# A minibinder against the PKS6 carrier domain

The starting design is a helical minibinder of 78 residues that lays its second and third helices against the carrier domain of PKS6, a highly reducing polyketide synthase from Gibberella zeae. All structures here are computed, and every binding outcome is inferred from them without any measurement.

Target sequence: EAQDIICDAIVKQLATILAIQSDDIIPARSLDSYGLDSLVGVELRNWIGAYLQVNLPLLVMWNTSSINELAEIVTKGS

Starting binder sequence: SIPAKKEKLRQIVERNFGNYPDTQATLMEVVNQLDSEEAVKFNIQLYKDLKKLLKGSPVEGALEEMIEIAKAVLKEMQ

The binder's helix 2 faces the target's Val42, Arg45, Leu58 and Leu59, while helix 3 runs from the target's Trp62 toward its Asp37, Ser38 and Leu39. Substitutions are always in the binder. Each mutant is built from and compared with the parent, the best design so far.

## Along the two contact helices

The first mutant combines glutamate 38 to threonine, aspartate 49 to threonine and leucine 53 to tyrosine. Glu38 grazes target Asn63, Asp49 hydrogen-bonds to target Ser38, and both Asp49 and Leu53 rest on target Leu39. If these substitutions are applied, predicted binding goes down. No reliable pose emerges, and the blame cannot be divided among the three.

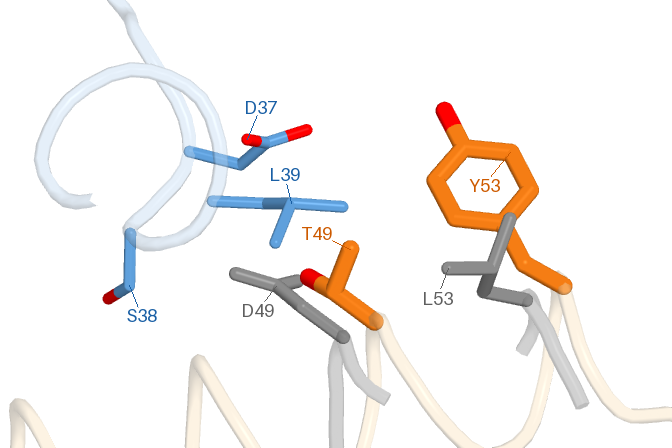
Aspartate 49 to threonine and leucine 53 to tyrosine, with old side chains gray, new ones orange and target Asp37, Ser38 and Leu39 blue. Only one of the repeated predictions is pictured each time, with dashes for its possible hydrogen bonds; the description keeps to bonds found in a majority of the models.

Glutamate 29 to lysine replaces a residue that forms a salt bridge with target Arg45 and lies against target Leu58, hydrogen-bonding to its backbone. Under this substitution, the modelled interface becomes much weaker. The binder has no clear placement, probably because lysine repels the arginine and cannot accept a hydrogen bond.

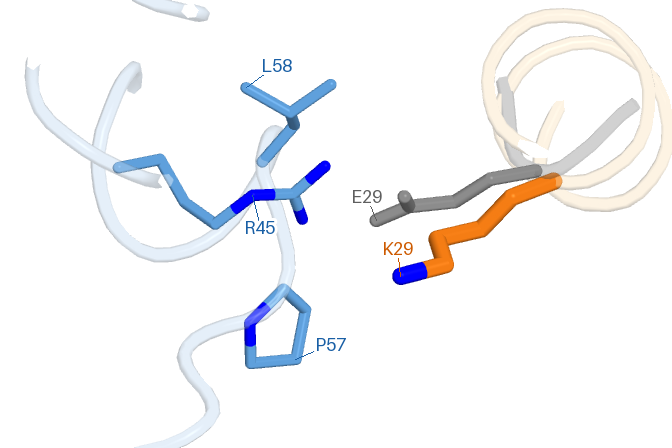
Glutamate 29 to lysine, overlaid on the parent's pose, with target Arg45, Pro57 and Leu58.

Alanine 39 to leucine enlarges a residue that just reaches target Leu59. The predicted binding verdict is unfavorable. Docking becomes uncertain, which suggests there is little room here for a larger side chain.

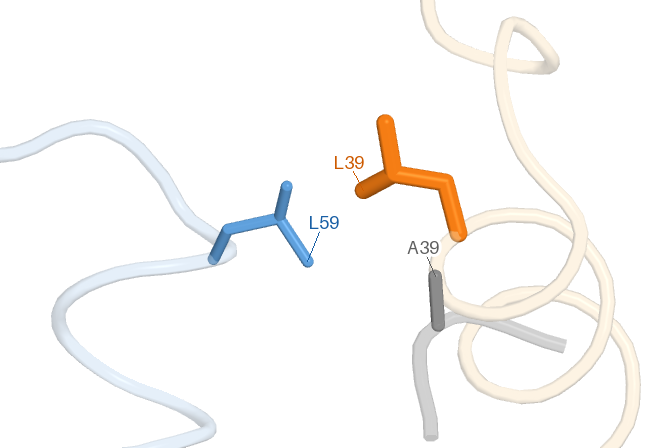
Alanine 39 to leucine beside target Leu59.

Alanine 39 to valine comes with leucine 46 to threonine and leucine 50 to isoleucine. The old residues meet target Leu59, Ser38 and Leu39, respectively. With all three applied, binding is expected to drop. The pose is unresolved; each new residue is beta-branched, which may strain helix 3.

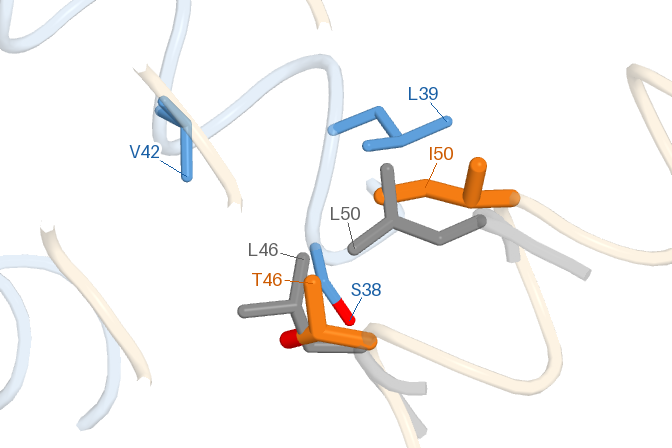
Leucine 46 to threonine and leucine 50 to isoleucine near target Ser38, Leu39 and Val42.

Glutamate 38 to histidine alters the residue skimming target Asn63. The modelled interface becomes neither stronger nor weaker, and the parent stays. His38 finds no lasting partner and binder Thr26 leaves target Val42, so neither old contact seems to matter much.

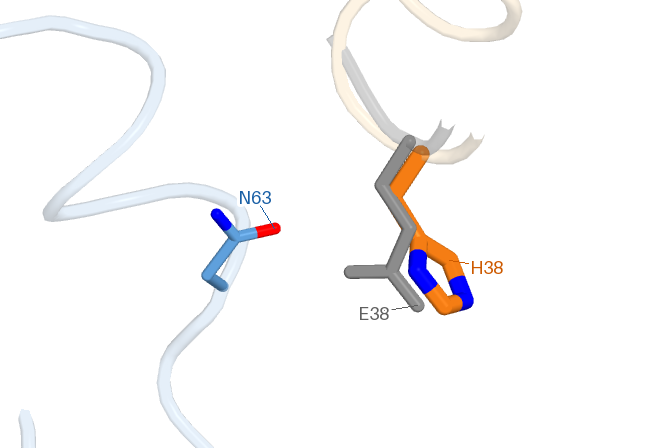
Glutamate 38 to histidine beside target Asn63.

Glutamate 29 to leucine, alanine 39 to valine and aspartate 49 to serine change the partners of target Arg45, Leu59 and Ser38. For this set, the computed verdict is strongly unfavorable. No dependable complex forms, plausibly because both carboxylates are gone, though valine may contribute.

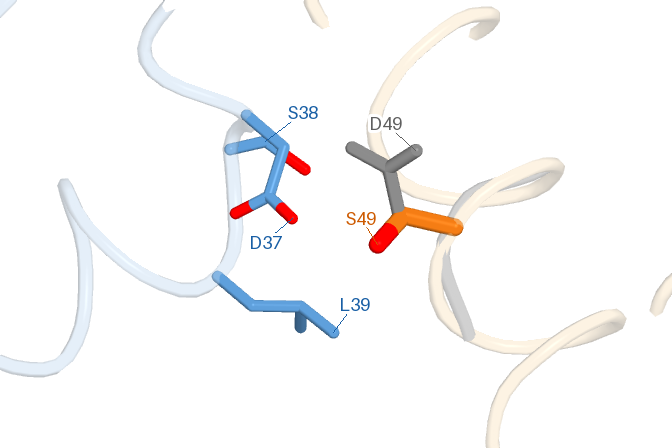
Aspartate 49 to serine, overlaid on the parent's pose, with target Asp37, Ser38 and Leu39.

Leucine 46 to alanine trims a side chain lying against target Ser38. If it is applied, predicted binding falls. The placement turns doubtful, perhaps because alanine leaves a gap in the contact face.

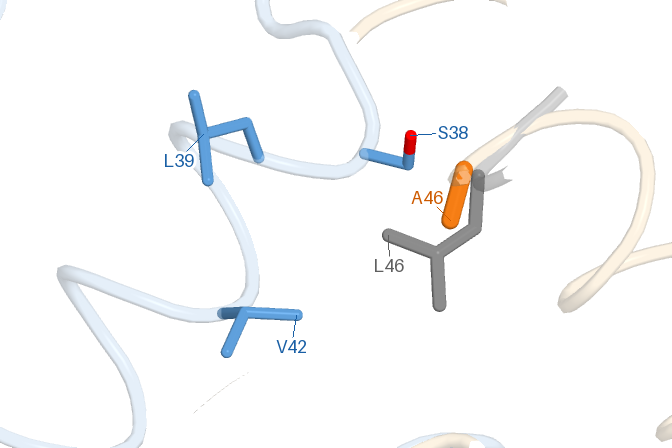
Leucine 46 to alanine near target Ser38, Leu39 and Val42.

## Around the target's Arg45 and Ser38

Threonine 26 to aspartate puts a charge where the binder touches target Val42. Under this substitution, the predicted interface becomes stronger, and the mutant becomes the parent. Asp26 trades that contact for a salt bridge with target Arg45 and packing against target Leu58. One helical turn from binder Glu29, it likely helps hold the arginine between two carboxylates.

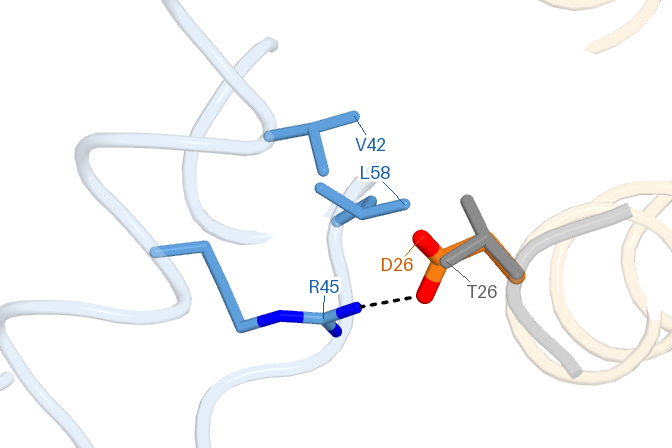
Threonine 26 to aspartate with target Val42, Arg45 and Leu58.

Aspartate 49 to serine removes an acid that sits near the like charge of target Asp37 and hydrogen-bonds to the backbone and side chain of target Ser38. The predicted verdict on binding is unfavorable. Ser49 bonds to target Asp37 instead, and although contacts appear elsewhere, binder Leu50 and Leu53 leave target Leu39, and binder Ala39 leaves target Leu59. The aspartate's hydrogen bonds apparently outweigh the repulsion.

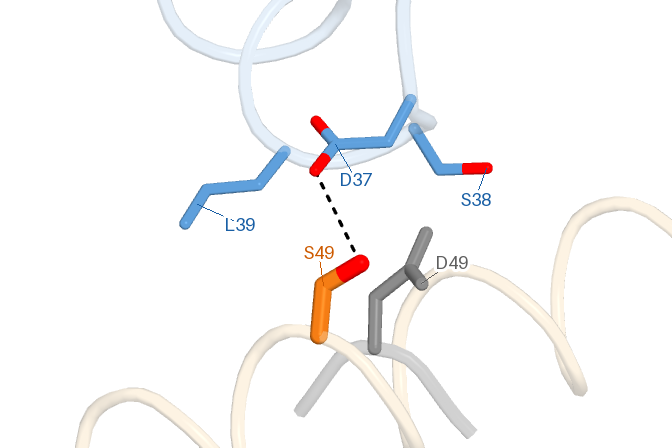
Aspartate 49 to serine with target Asp37, Ser38 and Leu39.

## Around the target's Leu59 and Trp62

Glutamate 29 to phenylalanine is joined by glutamine 33 to valine and phenylalanine 42 to threonine. Glu29 pairs with target Arg45, Gln33 leans on target Leu59, and Phe42 spans target Ser38, Leu58, Leu59 and Trp62. If all are applied, computed binding drops sharply. No trustworthy pose remains, and both the lost salt bridge and the lost central ring are plausible causes.

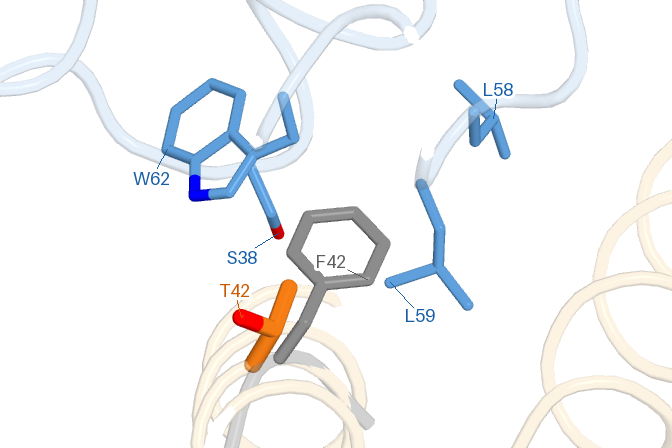
Phenylalanine 42 to threonine, overlaid on the parent's pose, with target Ser38, Leu58, Leu59 and Trp62.

Glutamate 38 to phenylalanine returns to the position brushing target Asn63. The modelled interface becomes stronger, and the substitution is carried forward. Phe38 settles against target Leu59, Trp62 and Asn63, probably covering a nonpolar patch that suits glutamate and histidine less well.

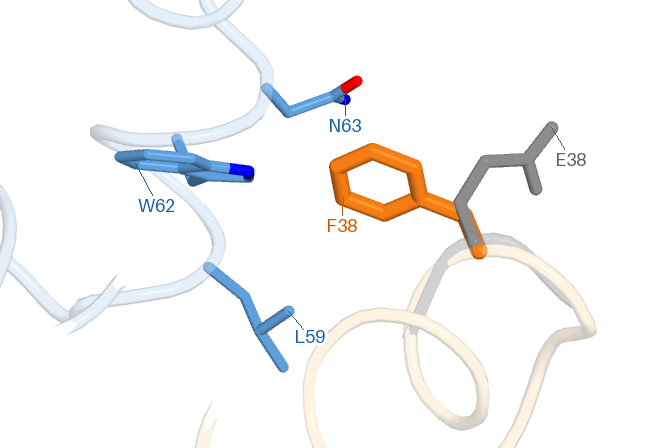
Glutamate 38 to phenylalanine with target Leu59, Trp62 and Asn63.

## The contact face and its margins

Aspartate 26 to tyrosine replaces a partner of target Arg45 and Leu58. Here the predicted verdict is strongly unfavorable, with no settled binding mode. Lost charge pairing is a likely cause, but since threonine is tolerated in the starting design, the ring's bulk may matter too.

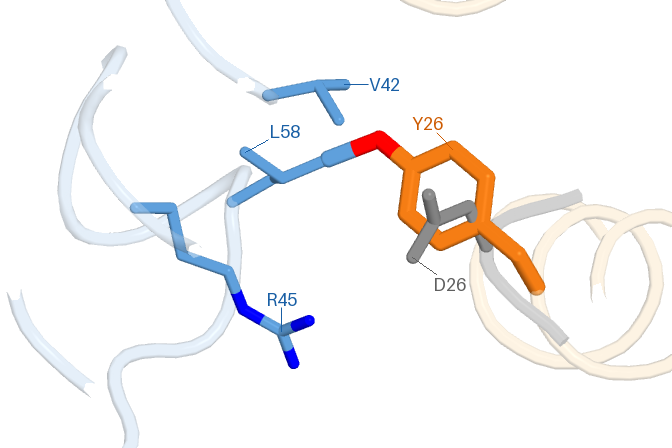
Aspartate 26 to tyrosine with target Val42, Arg45 and Leu58.

Asparagine 43 to phenylalanine changes a residue with no persistent target contact. If it is applied, binding is predicted to fall steeply. The pose becomes unreliable, which the contacts do not explain; the ring might disturb the binder's own packing.

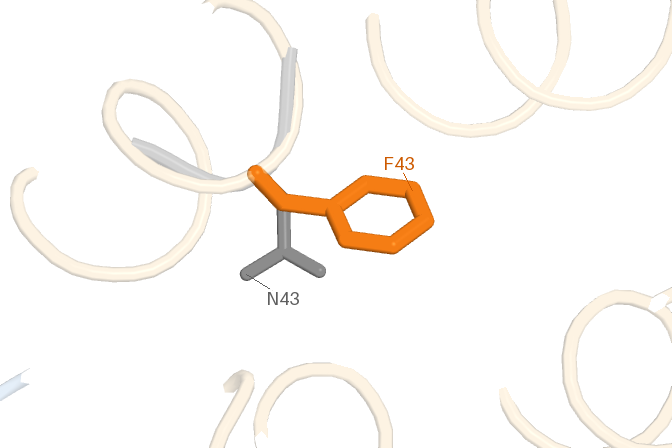
Asparagine 43 to phenylalanine, with no target residue near enough to draw.

Lysine 51 to arginine also involves a residue without a regular target partner. The computed interface is about as strong as before, and the parent is kept. Arg51 likewise stays unengaged, as seems reasonable for a swap that preserves charge away from the target.

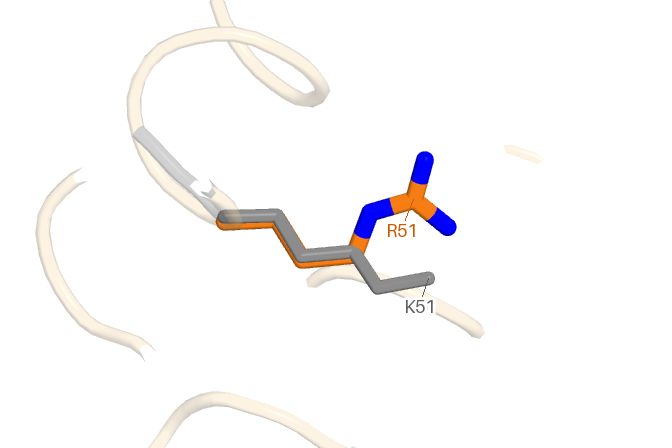
Lysine 51 to arginine, with no target residue within drawing range.

Glutamine 33 to valine, phenylalanine 38 to tyrosine and leucine 53 to glutamine come together. Gln33 touches target Leu59, Phe38 covers the patch around target Trp62, and Leu53 meets target Leu39. The predicted binding verdict is favorable, and all three enter the parent. Gln53 still meets target Leu39, but Val33 only grazes target Leu59, binder Ala39 loses touch with it, and Tyr38 holds no stable contact. These contacts leave the gain unexplained.

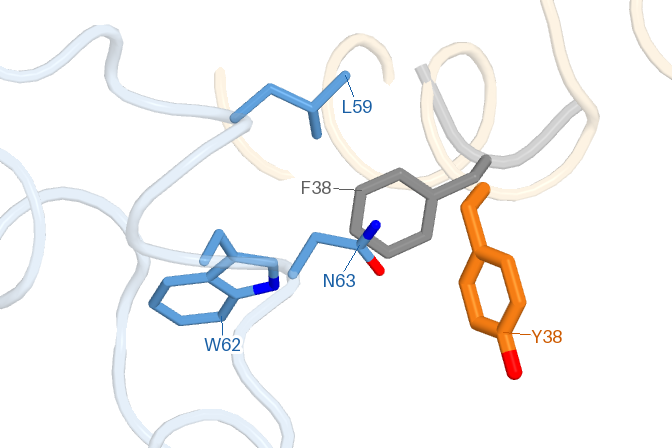
Phenylalanine 38 to tyrosine with target Leu59, Trp62 and Asn63.

Tyrosine 38 to phenylalanine accompanies glutamine 45 to methionine and glycine 61 to lysine. Of the old residues, only Gln45 reaches the target, lightly, at Ser38. With these applied, predicted binding goes up, making this mutant the parent. Phe38 regains target Leu59, Trp62 and Asn63, Met45 lies against target Ser38 and Trp62, and Lys61 on helix 4 has no lasting target contact. Better burial of the tryptophan may be responsible, though no substitution is isolated.

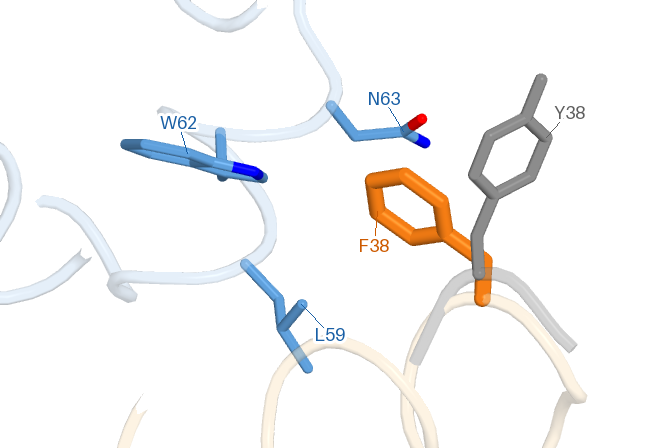
Tyrosine 38 to phenylalanine with target Leu59, Trp62 and Asn63.

## Between the target's Arg45 and Leu58

Glutamate 29 to phenylalanine, now alone, replaces a residue that engages target Arg45, Pro57 and Leu58. Under it, the modelled interface becomes far weaker, and the docking is indefinite. Nonpolar bulk apparently cannot stand in for the salt bridge and backbone hydrogen bond.

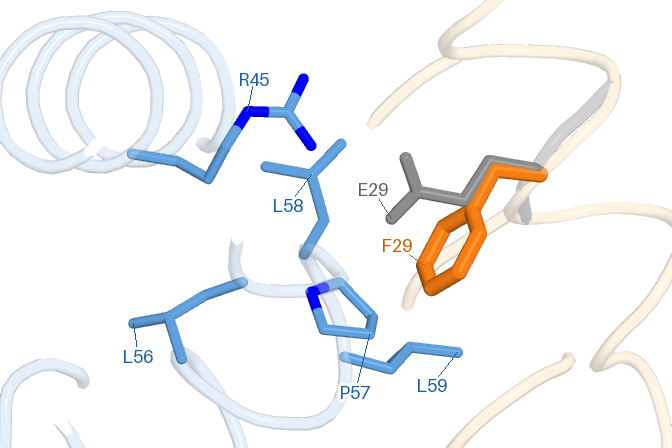
Glutamate 29 to phenylalanine, overlaid on the parent's pose, near target Arg45, Pro57 and Leu58.

Glutamate 29 to phenylalanine recurs with phenylalanine 38 to tyrosine and phenylalanine 42 to isoleucine, changing a partner of target Arg45 and both rings on target Trp62. The computed verdict is strongly unfavorable. No convincing pose appears, and since losing Glu29 could suffice, this says little about the rings.

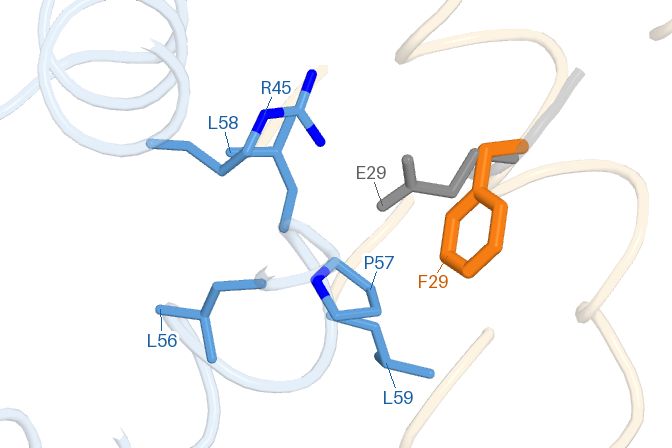
Glutamate 29 to phenylalanine near target Arg45, Pro57, Leu58 and Leu59.

Aspartate 26 to threonine, glutamate 29 to leucine and aspartate 49 to histidine replace the acids facing target Arg45 and Ser38. If they are applied, predicted binding goes far down. The binder cannot be placed with confidence, probably because both polar anchoring sites are disrupted.

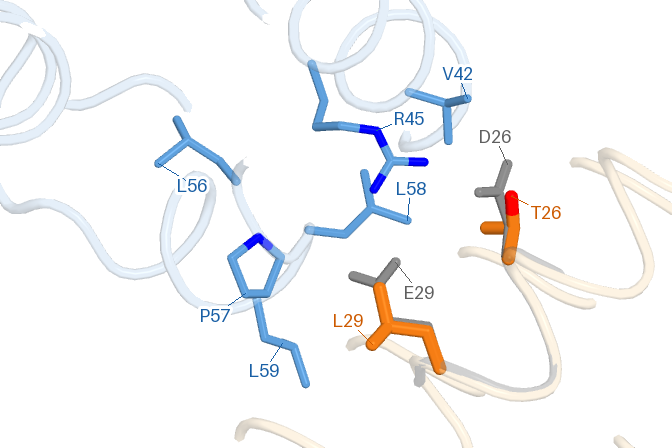
Glutamate 29 to leucine and aspartate 26 to threonine, overlaid on the parent's pose, near target Val42, Arg45 and Leu58.

## The whole interface

The best design carries Asp26, Val33, Phe38, Met45, Gln53 and Lys61. It is predicted to bind far better than the starting design, through a confidently modelled interface.

Final binder sequence: SIPAKKEKLRQIVERNFGNYPDTQADLMEVVNVLDSEFAVKFNIMLYKDLKKQLKGSPVEKALEEMIEIAKAVLKEMQ

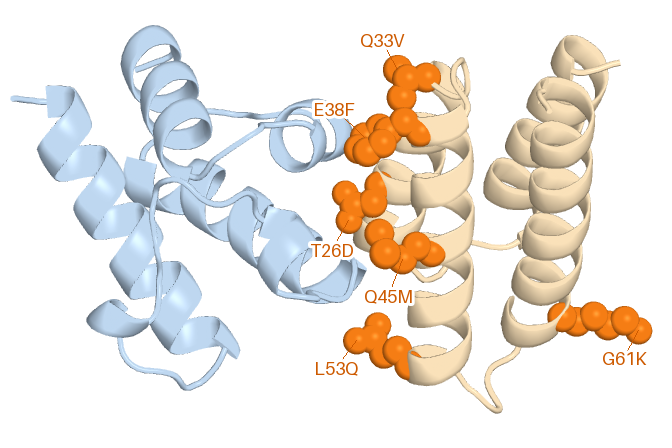
The final complex, with the target pale blue, the binder pale orange and side chains that differ from the start as orange spheres.

The predictions favor two acidic anchors flanking a nonpolar center. Binder Asp26 and Glu29 pair with target Arg45, with Glu29 also bonding to the backbone of target Leu58. On the other side, binder Asp49 bonds to target Ser38 despite the nearby negative charge.

Between them, the models favor phenylalanines at binder positions 38 and 42 over target Leu59 and Trp62, and leucine at 46 against target Ser38. Binder Val30, Val33, Met45, Leu50 and Gln53 complete the face, although their separate contributions are untested.

The predictions disfavor removing any of the three acids, and every mutant lacking Glu29 fares far worse. They also argue against shrinking binder Leu46 and against bulky side chains at binder positions 26, 39 and 43.